# Mutating a nanobody against a DUF1934 domain-containing protein

The target is a DUF1934 domain-containing protein from Oscillospiraceae.

Target sequence: MNCLITIHDMHLTDGRPERSEMITNAYIEGSAGHYTVRYNEPSDEMKGCRTCISVTGGCCVEITREGAYNTVMKIEKGRRNICCYSTPVGNFMMGISGYMVASEFKAGRLIKLEFAYELDAEGTLLSKNRIRITAEKNIL

Starting nanobody, numbered sequentially along the chain: QLQLVESGGGLVQAGGSMRLSCAASGTFSFAVWGWHRQAPGKQRELVAKILRDIADADDSVKGRFTISRDNTKNTVYLQMNSLKVEDTAVYYCAATGTNGYGKTYWGQGTQVTVSS

In silico complex, binder last:
């Protein structure tokens, strides 16, 4: 189903919060037990990258970015996973510790997905992050 | 409006040293920084990168170049020692966020010229 999604991002690095909002077209498929959100990255530096957010069991979020910069991030509540984080600056191995996943998927529609995680490098905190995604139908 | 501003470039004789600086304007904080360079007729290449306190340099400059970060400032440095003519290039500073959705920022570049 083609939707307009809004991604609210908040991250905290060295005690400094940054908030951003991105609105883009996305394709959403699946059910409350397993669904995906697919979109093209709209920013110039991520040009040609595609992102797939996969949500399983309402508690596990996997984010795959493919293109010039390839990343797989796995956010699981109460678990730490290793990620190769690919950026234009270089590739880095990071730990991802999930603290919250809240998924509201009803009647074949994504209402809200929210998740929070910390990134670390060899145990040293890099950032704390919170992501909220809401969806509305595209009107043609 | 965030800008990265490089400084410290110029002309230096082979065997010499030079320190580049890169400062971010505004209130944003970055955990990820890098220095890249582009020599005439060549592609831009990574020279050194730093993730918070974990620094690394490309094998071609390892032992000669050191990236460092001022923990109290939005500033990164590149200390270049034992400079060679082949180090002549435009050096670019870059910074990015670590949240998976952050932008990458590039400076305008500073020329480093190593004469024999």
């Amino acid at each position: 189903m083609n939707c307009l999604i809004t991604i609210h991002d908040m991250h905290l690095t060295d005690g400094r919060p940054e908030r951003s909002e991105m609105i883009t077209n996305a394709y959403i498929e699946g059910s409350a037990g397993h669904y995906t959100v697919r979109y093209n990255e709209p920013s110039d530096e991520m040009k040609g990258c595609r992102t797939c957010i996969s949500v399983t069991g309402g508690c596990c979020v996997e984010i795959t970015r493919e293109g010039a910069y390839n990343t797989v991030m796995k956010i699981e509540k109460g678990r730490r996973n290793i990620c190769c984080y690919s950026t234009p600056v270089g590739n880095f191995m990071m730990g991802i510790s999930g603290y919250m996943v809240a998924s509201e998927f009803k009647a074949g529609r994504l209402i809200k997905l929210e998740f929070a995680y910390e990134l670390d490098a060899e145990g040293t905190l890099l950032s704390k992050n919170r992501i909220r995604i809401t969806a509305e139908k595209n009107i043609l | 409006q965030l800008q990265l501003v490089e400084s410290g470039g110029g002309l230096v004789q082979a065997g010499g040293s030079m320190r580049l600086s890169c400062a971010a304007s505004g209130t944003f904080s970055f955990a990820v920084w890098g220095w890249h360079r582009q020599a005439p007729g060549k592609q831009r290449e990574l020279v050194a990168k730093i993730l918070r306190d974990i620094a690394d340099a490309d094998d071609s400059v390892k032992g000669r170049f050191t990236i460092s970060r001022d923990n109290t400032k939005n500033t990164v440095y590149l200390q270049m020692n034992s400079l060679k003519v082949e180090d002549t290039a435009v050096y670019y500073c870059a910074a990015t966020g670590t949240n998976g959705y952050g932008k990458t920022y590039w400076g305008q570049g500073t020329q480093v010229t190593v004469s024999s």

Every structure and binding outcome here is computed, not measured.

## Binder Tyr50 and Ile99

Q: What happens with tyrosine in place of Ile50 (CDR2) and isoleucine in place of Asn99 (CDR3)?

A: Predicted binding is reduced relative to the starting design, which remains the reference. Isoleucine's side chain cannot reproduce Asn99's hydrogen bonds to target Asp9 and His11, but the variant has no reliable pose, so the cause is uncertain.

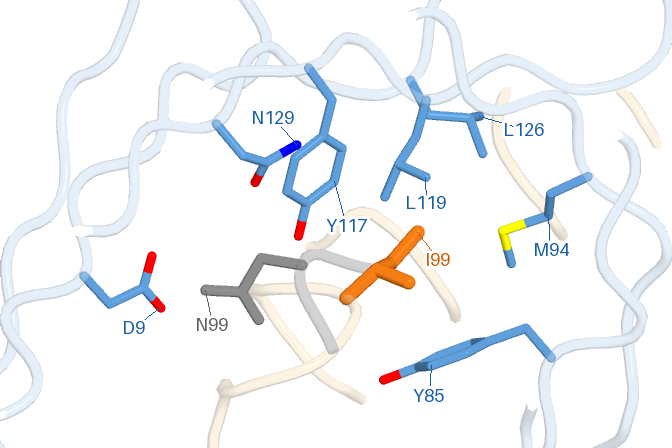
Isoleucine (orange) in place of Asn99 (gray), with target residues including Asp9 and Tyr117 in blue. In every panel, a dashed line is a polar contact in that particular model; some don't hold up in repeat predictions, and the text doesn't count them.

## Binder Arg97 and Thr101

Q: How does CDR3 respond to arginine in place of Gly97 and threonine in place of Tyr101?

A: Predicted binding is essentially unchanged, and the reference stays. Arg97 adds a salt bridge to target Glu18, while the smaller Thr101 loses tyrosine's packing against target Ile131. Gain and loss may cancel.

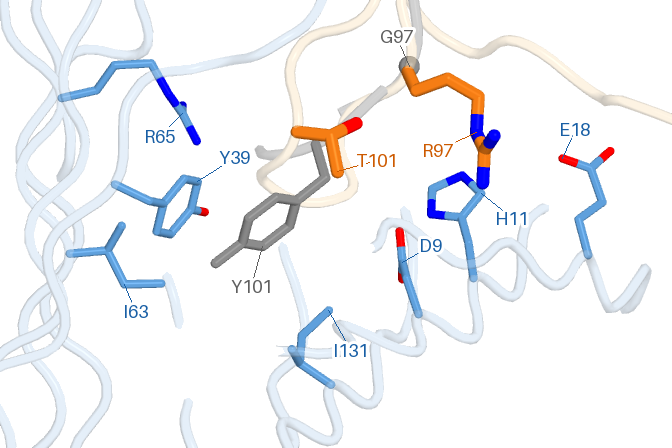
The mutations to Arg97 and Thr101, with target Glu18, Arg65 and Ile131.

## Binder Asn52 and Thr94

Q: What about asparagine in place of Arg52 (CDR2) and threonine in place of Ala94 (CDR3)?

A: Predicted binding hardly moves, so neither is kept. Arg52's salt bridge to target Asp14 disappears, but in a shifted pose binder Thr94 and His36 meet target Pro88, perhaps compensating.

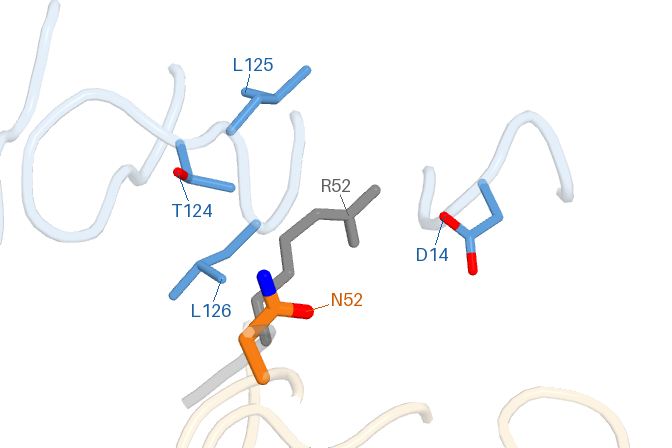
Asparagine in place of Arg52, with target Asp14 and Leu126.

## Binder Ala29 and Thr54

Q: What follows from alanine in place of Ser29 (CDR1) and threonine in place of Ile54 (CDR2)?

A: The reference stands, with predicted binding about the same. Ala29 trades a hydrogen bond to target Asp14 for contact with target Arg16. Thr54 lets go of target Ala121 and Glu122, suggesting that this packing is not essential.

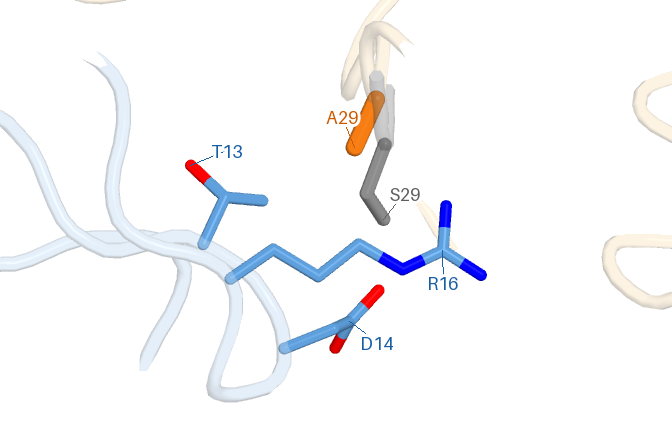
Alanine in place of Ser29, with target Asp14 and Arg16.

## Binder Leu95 and His99

Q: How do leucine in place of Ala95 and histidine in place of Asn99, both in CDR3, fare?

A: They leave predicted binding roughly unchanged and are dropped. The pose shifts, and His99 keeps a hydrogen bond to target His11 while losing those to target Asp9 and Tyr117. Leu95, like alanine, only grazes target Val89.

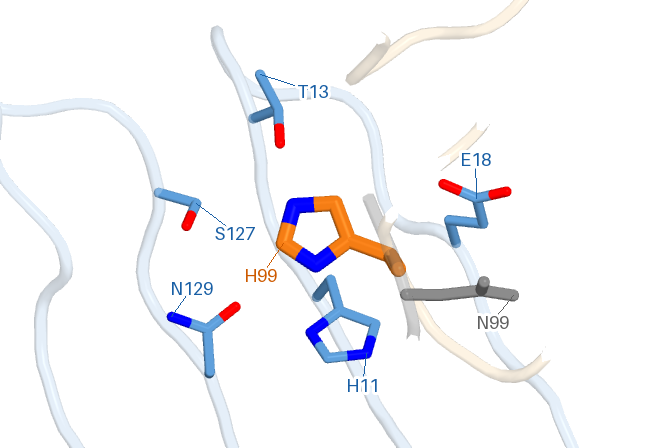
Histidine in place of Asn99 near target His11, with the old binder overlaid on the new pose.

## Binder Ser27, Asp29 and Phe51

Q: What if CDR1 takes serine in place of Thr27 and aspartate in place of Ser29, and CDR2 phenylalanine in place of Leu51?

A: This is predicted to impair binding and is discarded. Ser29 hydrogen-bonds to target Asp14, which aspartate might repel. Leu51 rests against target Phe92, Ala121 and Leu126, where a ring might crowd. Without a dependable pose, both ideas are conjecture.

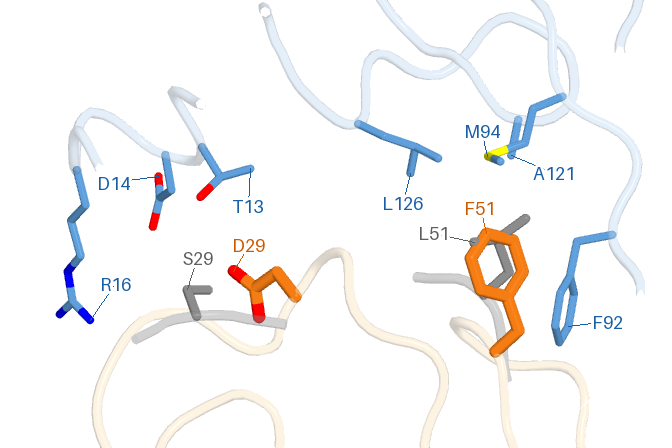
The mutations to Asp29 and Phe51, with target Asp14, Phe92 and Leu126.

## Binder Tyr49 and Tyr99

Q: What does tyrosine do in place of both Lys49 (CDR2) and Asn99 (CDR3)?

A: Predicted binding is reduced, and the reference holds. The original residues hydrogen-bond to the target, Lys49 to the Asn91 backbone and Asn99 to Asp9 and His11. The rings may fit poorly, but the variant cannot be placed with confidence.

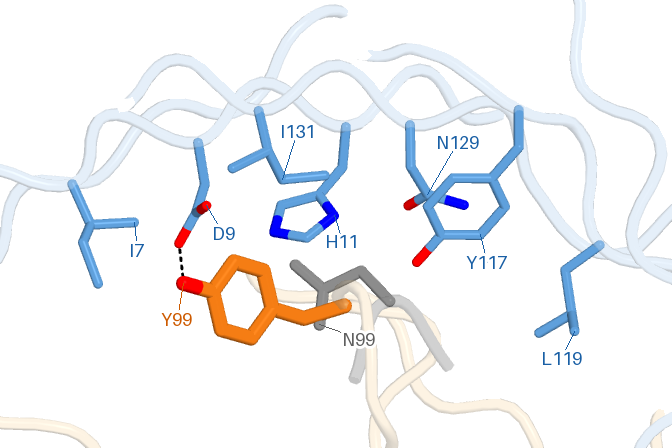
Tyrosine in place of Asn99, with target Asp9, His11 and Tyr117.

## Binder Asn100

Q: What is the effect of asparagine in place of Gly100 in CDR3?

A: Predicted binding is improved, making this variant the reference. Asn100 loses glycine's backbone hydrogen bonds to target Arg65 and Tyr85 and makes only light contacts. The benefit may be indirect: binder Asn99 now bonds through its backbone to target Tyr85, and binder Tyr101 settles against target Asp9 and Met22.

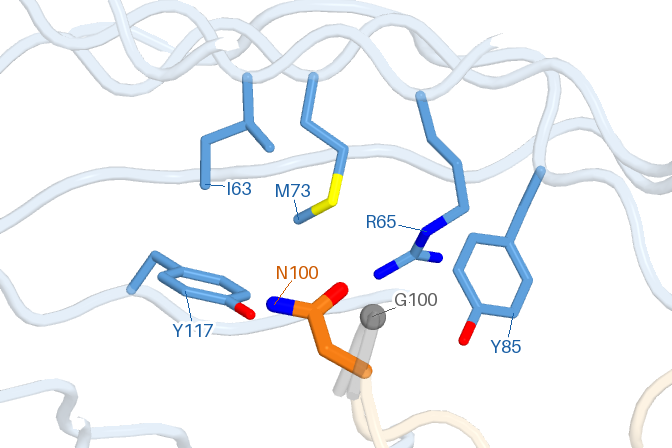
Asparagine in place of Gly100, with target Arg65 and Tyr85.

## Binder Ser49 and Asp54

Q: How does CDR2 fare with serine in place of Lys49 and aspartate in place of Ile54?

A: The pair is predicted to impair binding and is not kept. Short Ser49 loses the bond to target Asn91 and scarcely reaches target Phe92. Asp54 gives up isoleucine's packing against target Ala121 and Glu122, possibly repelled by the glutamate.

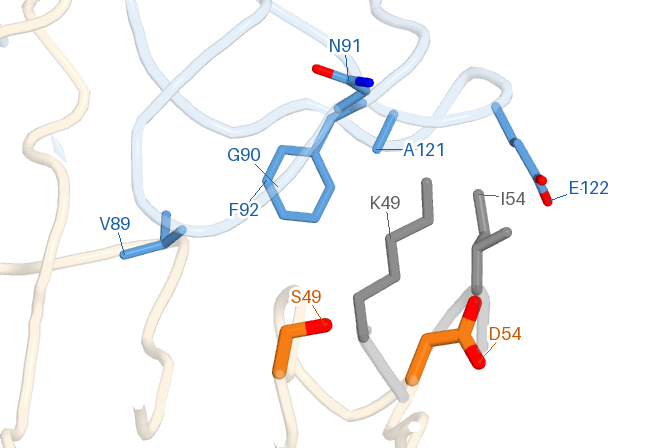
The mutations to Ser49 and Asp54, with target Asn91, Phe92 and Glu122.

## Binder Arg97 and Phe102

Q: What if arginine in place of Gly97 comes with phenylalanine in place of Gly102, also in CDR3?

A: Together they are predicted to improve binding, and both enter the reference. The pose shifts, and Arg97 again pairs with target Glu18. Where glycine offered almost no contact, Phe102 nestles against target Met73, Tyr85, Met94 and Leu119. Covering this hydrophobic patch plausibly helps, though no variant tests Phe102 alone.

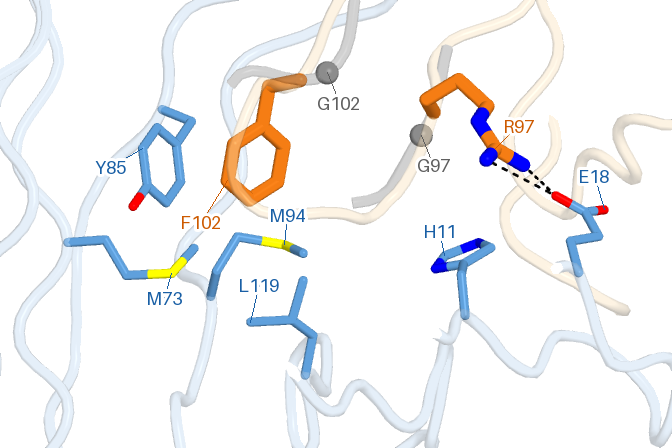
The mutations to Arg97 and Phe102 near target Glu18 and Tyr85, with the old binder overlaid on the new pose.

## Binder Ile28 and Ser99

Q: What comes of isoleucine in place of Phe28 (CDR1) and serine in place of Asn99 (CDR3)?

A: Predicted binding is sharply reduced, so the reference stays. Ile28 contacts target Glu18 more closely, and Ser99 retains packing against target His11. Binder Ser29 exchanges bonds to target Arg16 and Glu18 for one to Asp14, but the contacts do not explain so large a drop.

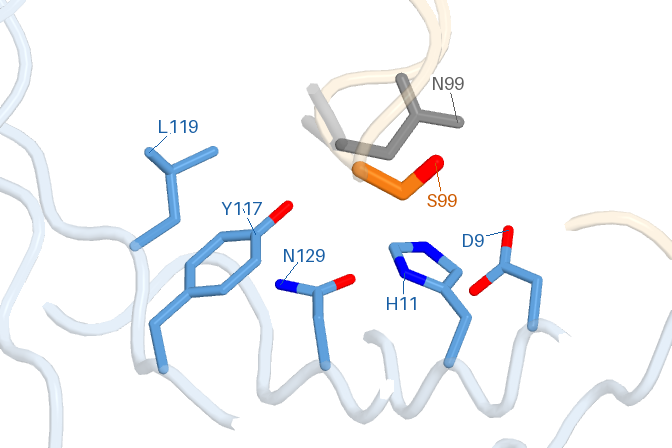
Serine in place of Asn99, with target Asp9 and His11.

## Binder Arg98 and Phe101

Q: And arginine in place of Thr98 with phenylalanine in place of Tyr101, both in CDR3?

A: They are predicted to impair binding severely and are set aside. Phenylalanine lacks the hydroxyl for Tyr101's hydrogen bond to target Glu41, and arginine may be too long where Thr98 meets target Leu126. No trustworthy pose emerges to check either idea.

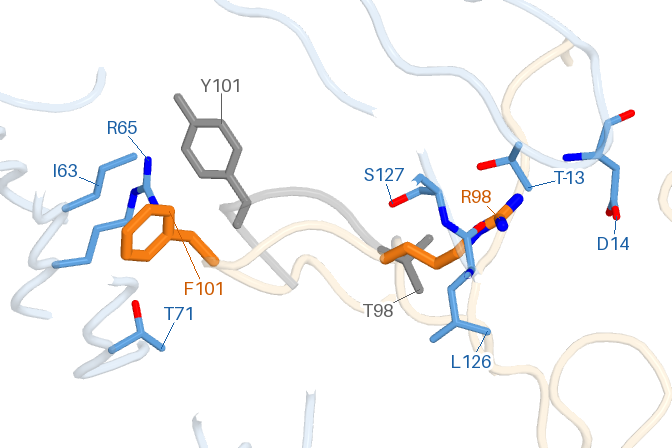
The mutations to Arg98 and Phe101, overlaid on the earlier pose, with target Arg65 and Leu126.

## Binder His49 and Val96

Q: What happens with histidine in place of Lys49 (CDR2) and valine in place of Thr96 (CDR3)?

A: Predicted binding is improved, and both are carried forward. By now the old residues only brush the target. His49 hydrogen-bonds to the backbone of target Val89, while Val96 packs against target Thr87 and Val89. Exchanging threonine's hydroxyl for a methyl probably suits this largely nonpolar spot.

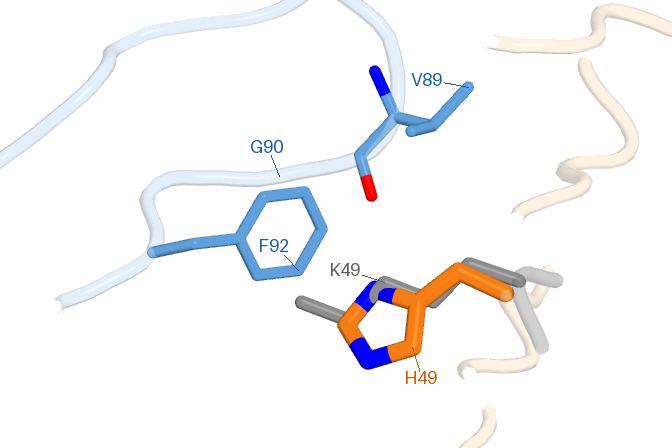
Histidine in place of Lys49, with target Val89, Gly90 and Phe92.

## Binder Ala32, Gly99 and Arg101

Q: What about alanine in place of Val32 (CDR1), with glycine in place of Asn99 and arginine in place of Tyr101 (CDR3)?

A: This variant is predicted to improve binding and becomes the reference. In a shifted pose, Arg101 replaces tyrosine's hydrogen bond to target Glu41 with a salt bridge and also bonds to target Ser43. Gly99 makes a backbone bond to target Tyr85, where Asn99 had only glancing contacts. Ala32 keeps target Phe92 but loses Leu126. Charge pairing and loop flexibility may both contribute.

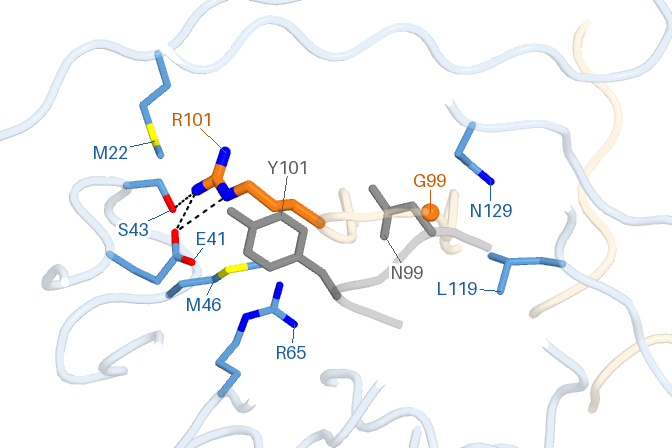
The mutations to Gly99 and Arg101, with target Glu41, Ser43 and Met46.

## Binder Lys30

Q: What does lysine in place of Phe30 do in CDR1?

A: Predicted binding is greatly reduced, and the mutation is dropped. Phe30 has no stable target contact, whereas Lys30 gains several, including a salt bridge to target Asp14. However, binder His49 loses its bond to target Val89, and binder Thr98 its bond to target His11. Phenylalanine may support the loops from within.

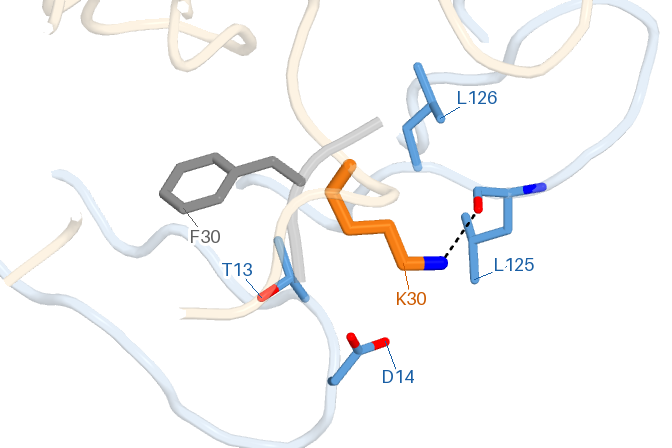
Lysine in place of Phe30, with target Asp14 and Leu126.

## The resulting design

The best design carries Ala32, His49, Val96, Arg97, Gly99, Asn100, Arg101 and Phe102. Its predicted binding is greatly improved over the start, and its interface is modelled with confidence.

Final sequence: QLQLVESGGGLVQAGGSMRLSCAASGTFSFAAWGWHRQAPGKQRELVAHILRDIADADDSVKGRFTISRDNTKNTVYLQMNSLKVEDTAVYYCAAVRTGNRFKTYWGQGTQVTVSS

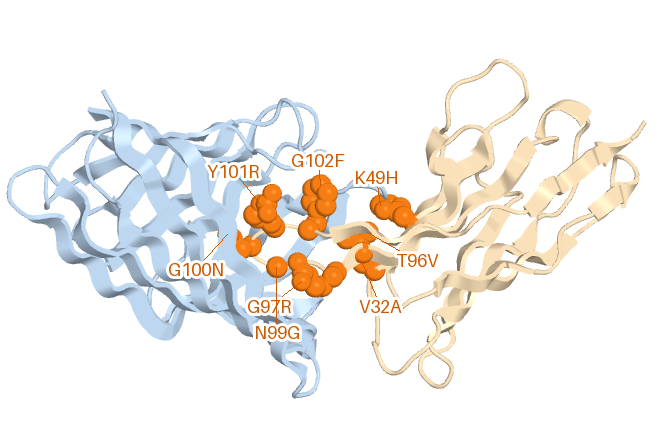
The final complex, with the target pale blue, the binder pale orange and mutated side chains as orange spheres.

## What this target wants

The predictions favor an interface led by CDR3. Positive Arg97 and Arg101 pair with target Glu18 and Glu41, and aromatic Phe102 ends up among target Met46, Tyr69, Tyr85 and Pro88. Between them, compact Thr98, Gly99 and Asn100 supply backbone hydrogen bonds. Nonpolar Val96 and Leu51, with hydrogen-bonding His49 and framework His36, cover the target around Val89 and Phe92. Of the retained mutations, only Asn100 is tested alone.

The predictions argue against lysine at binder position 30, despite its extra contacts. Judged only in combinations, they also disfavor isoleucine, tyrosine or serine at 99, tyrosine or serine at 49, Arg98 with Phe101, and aspartate at 29 or 54, near acidic target residues.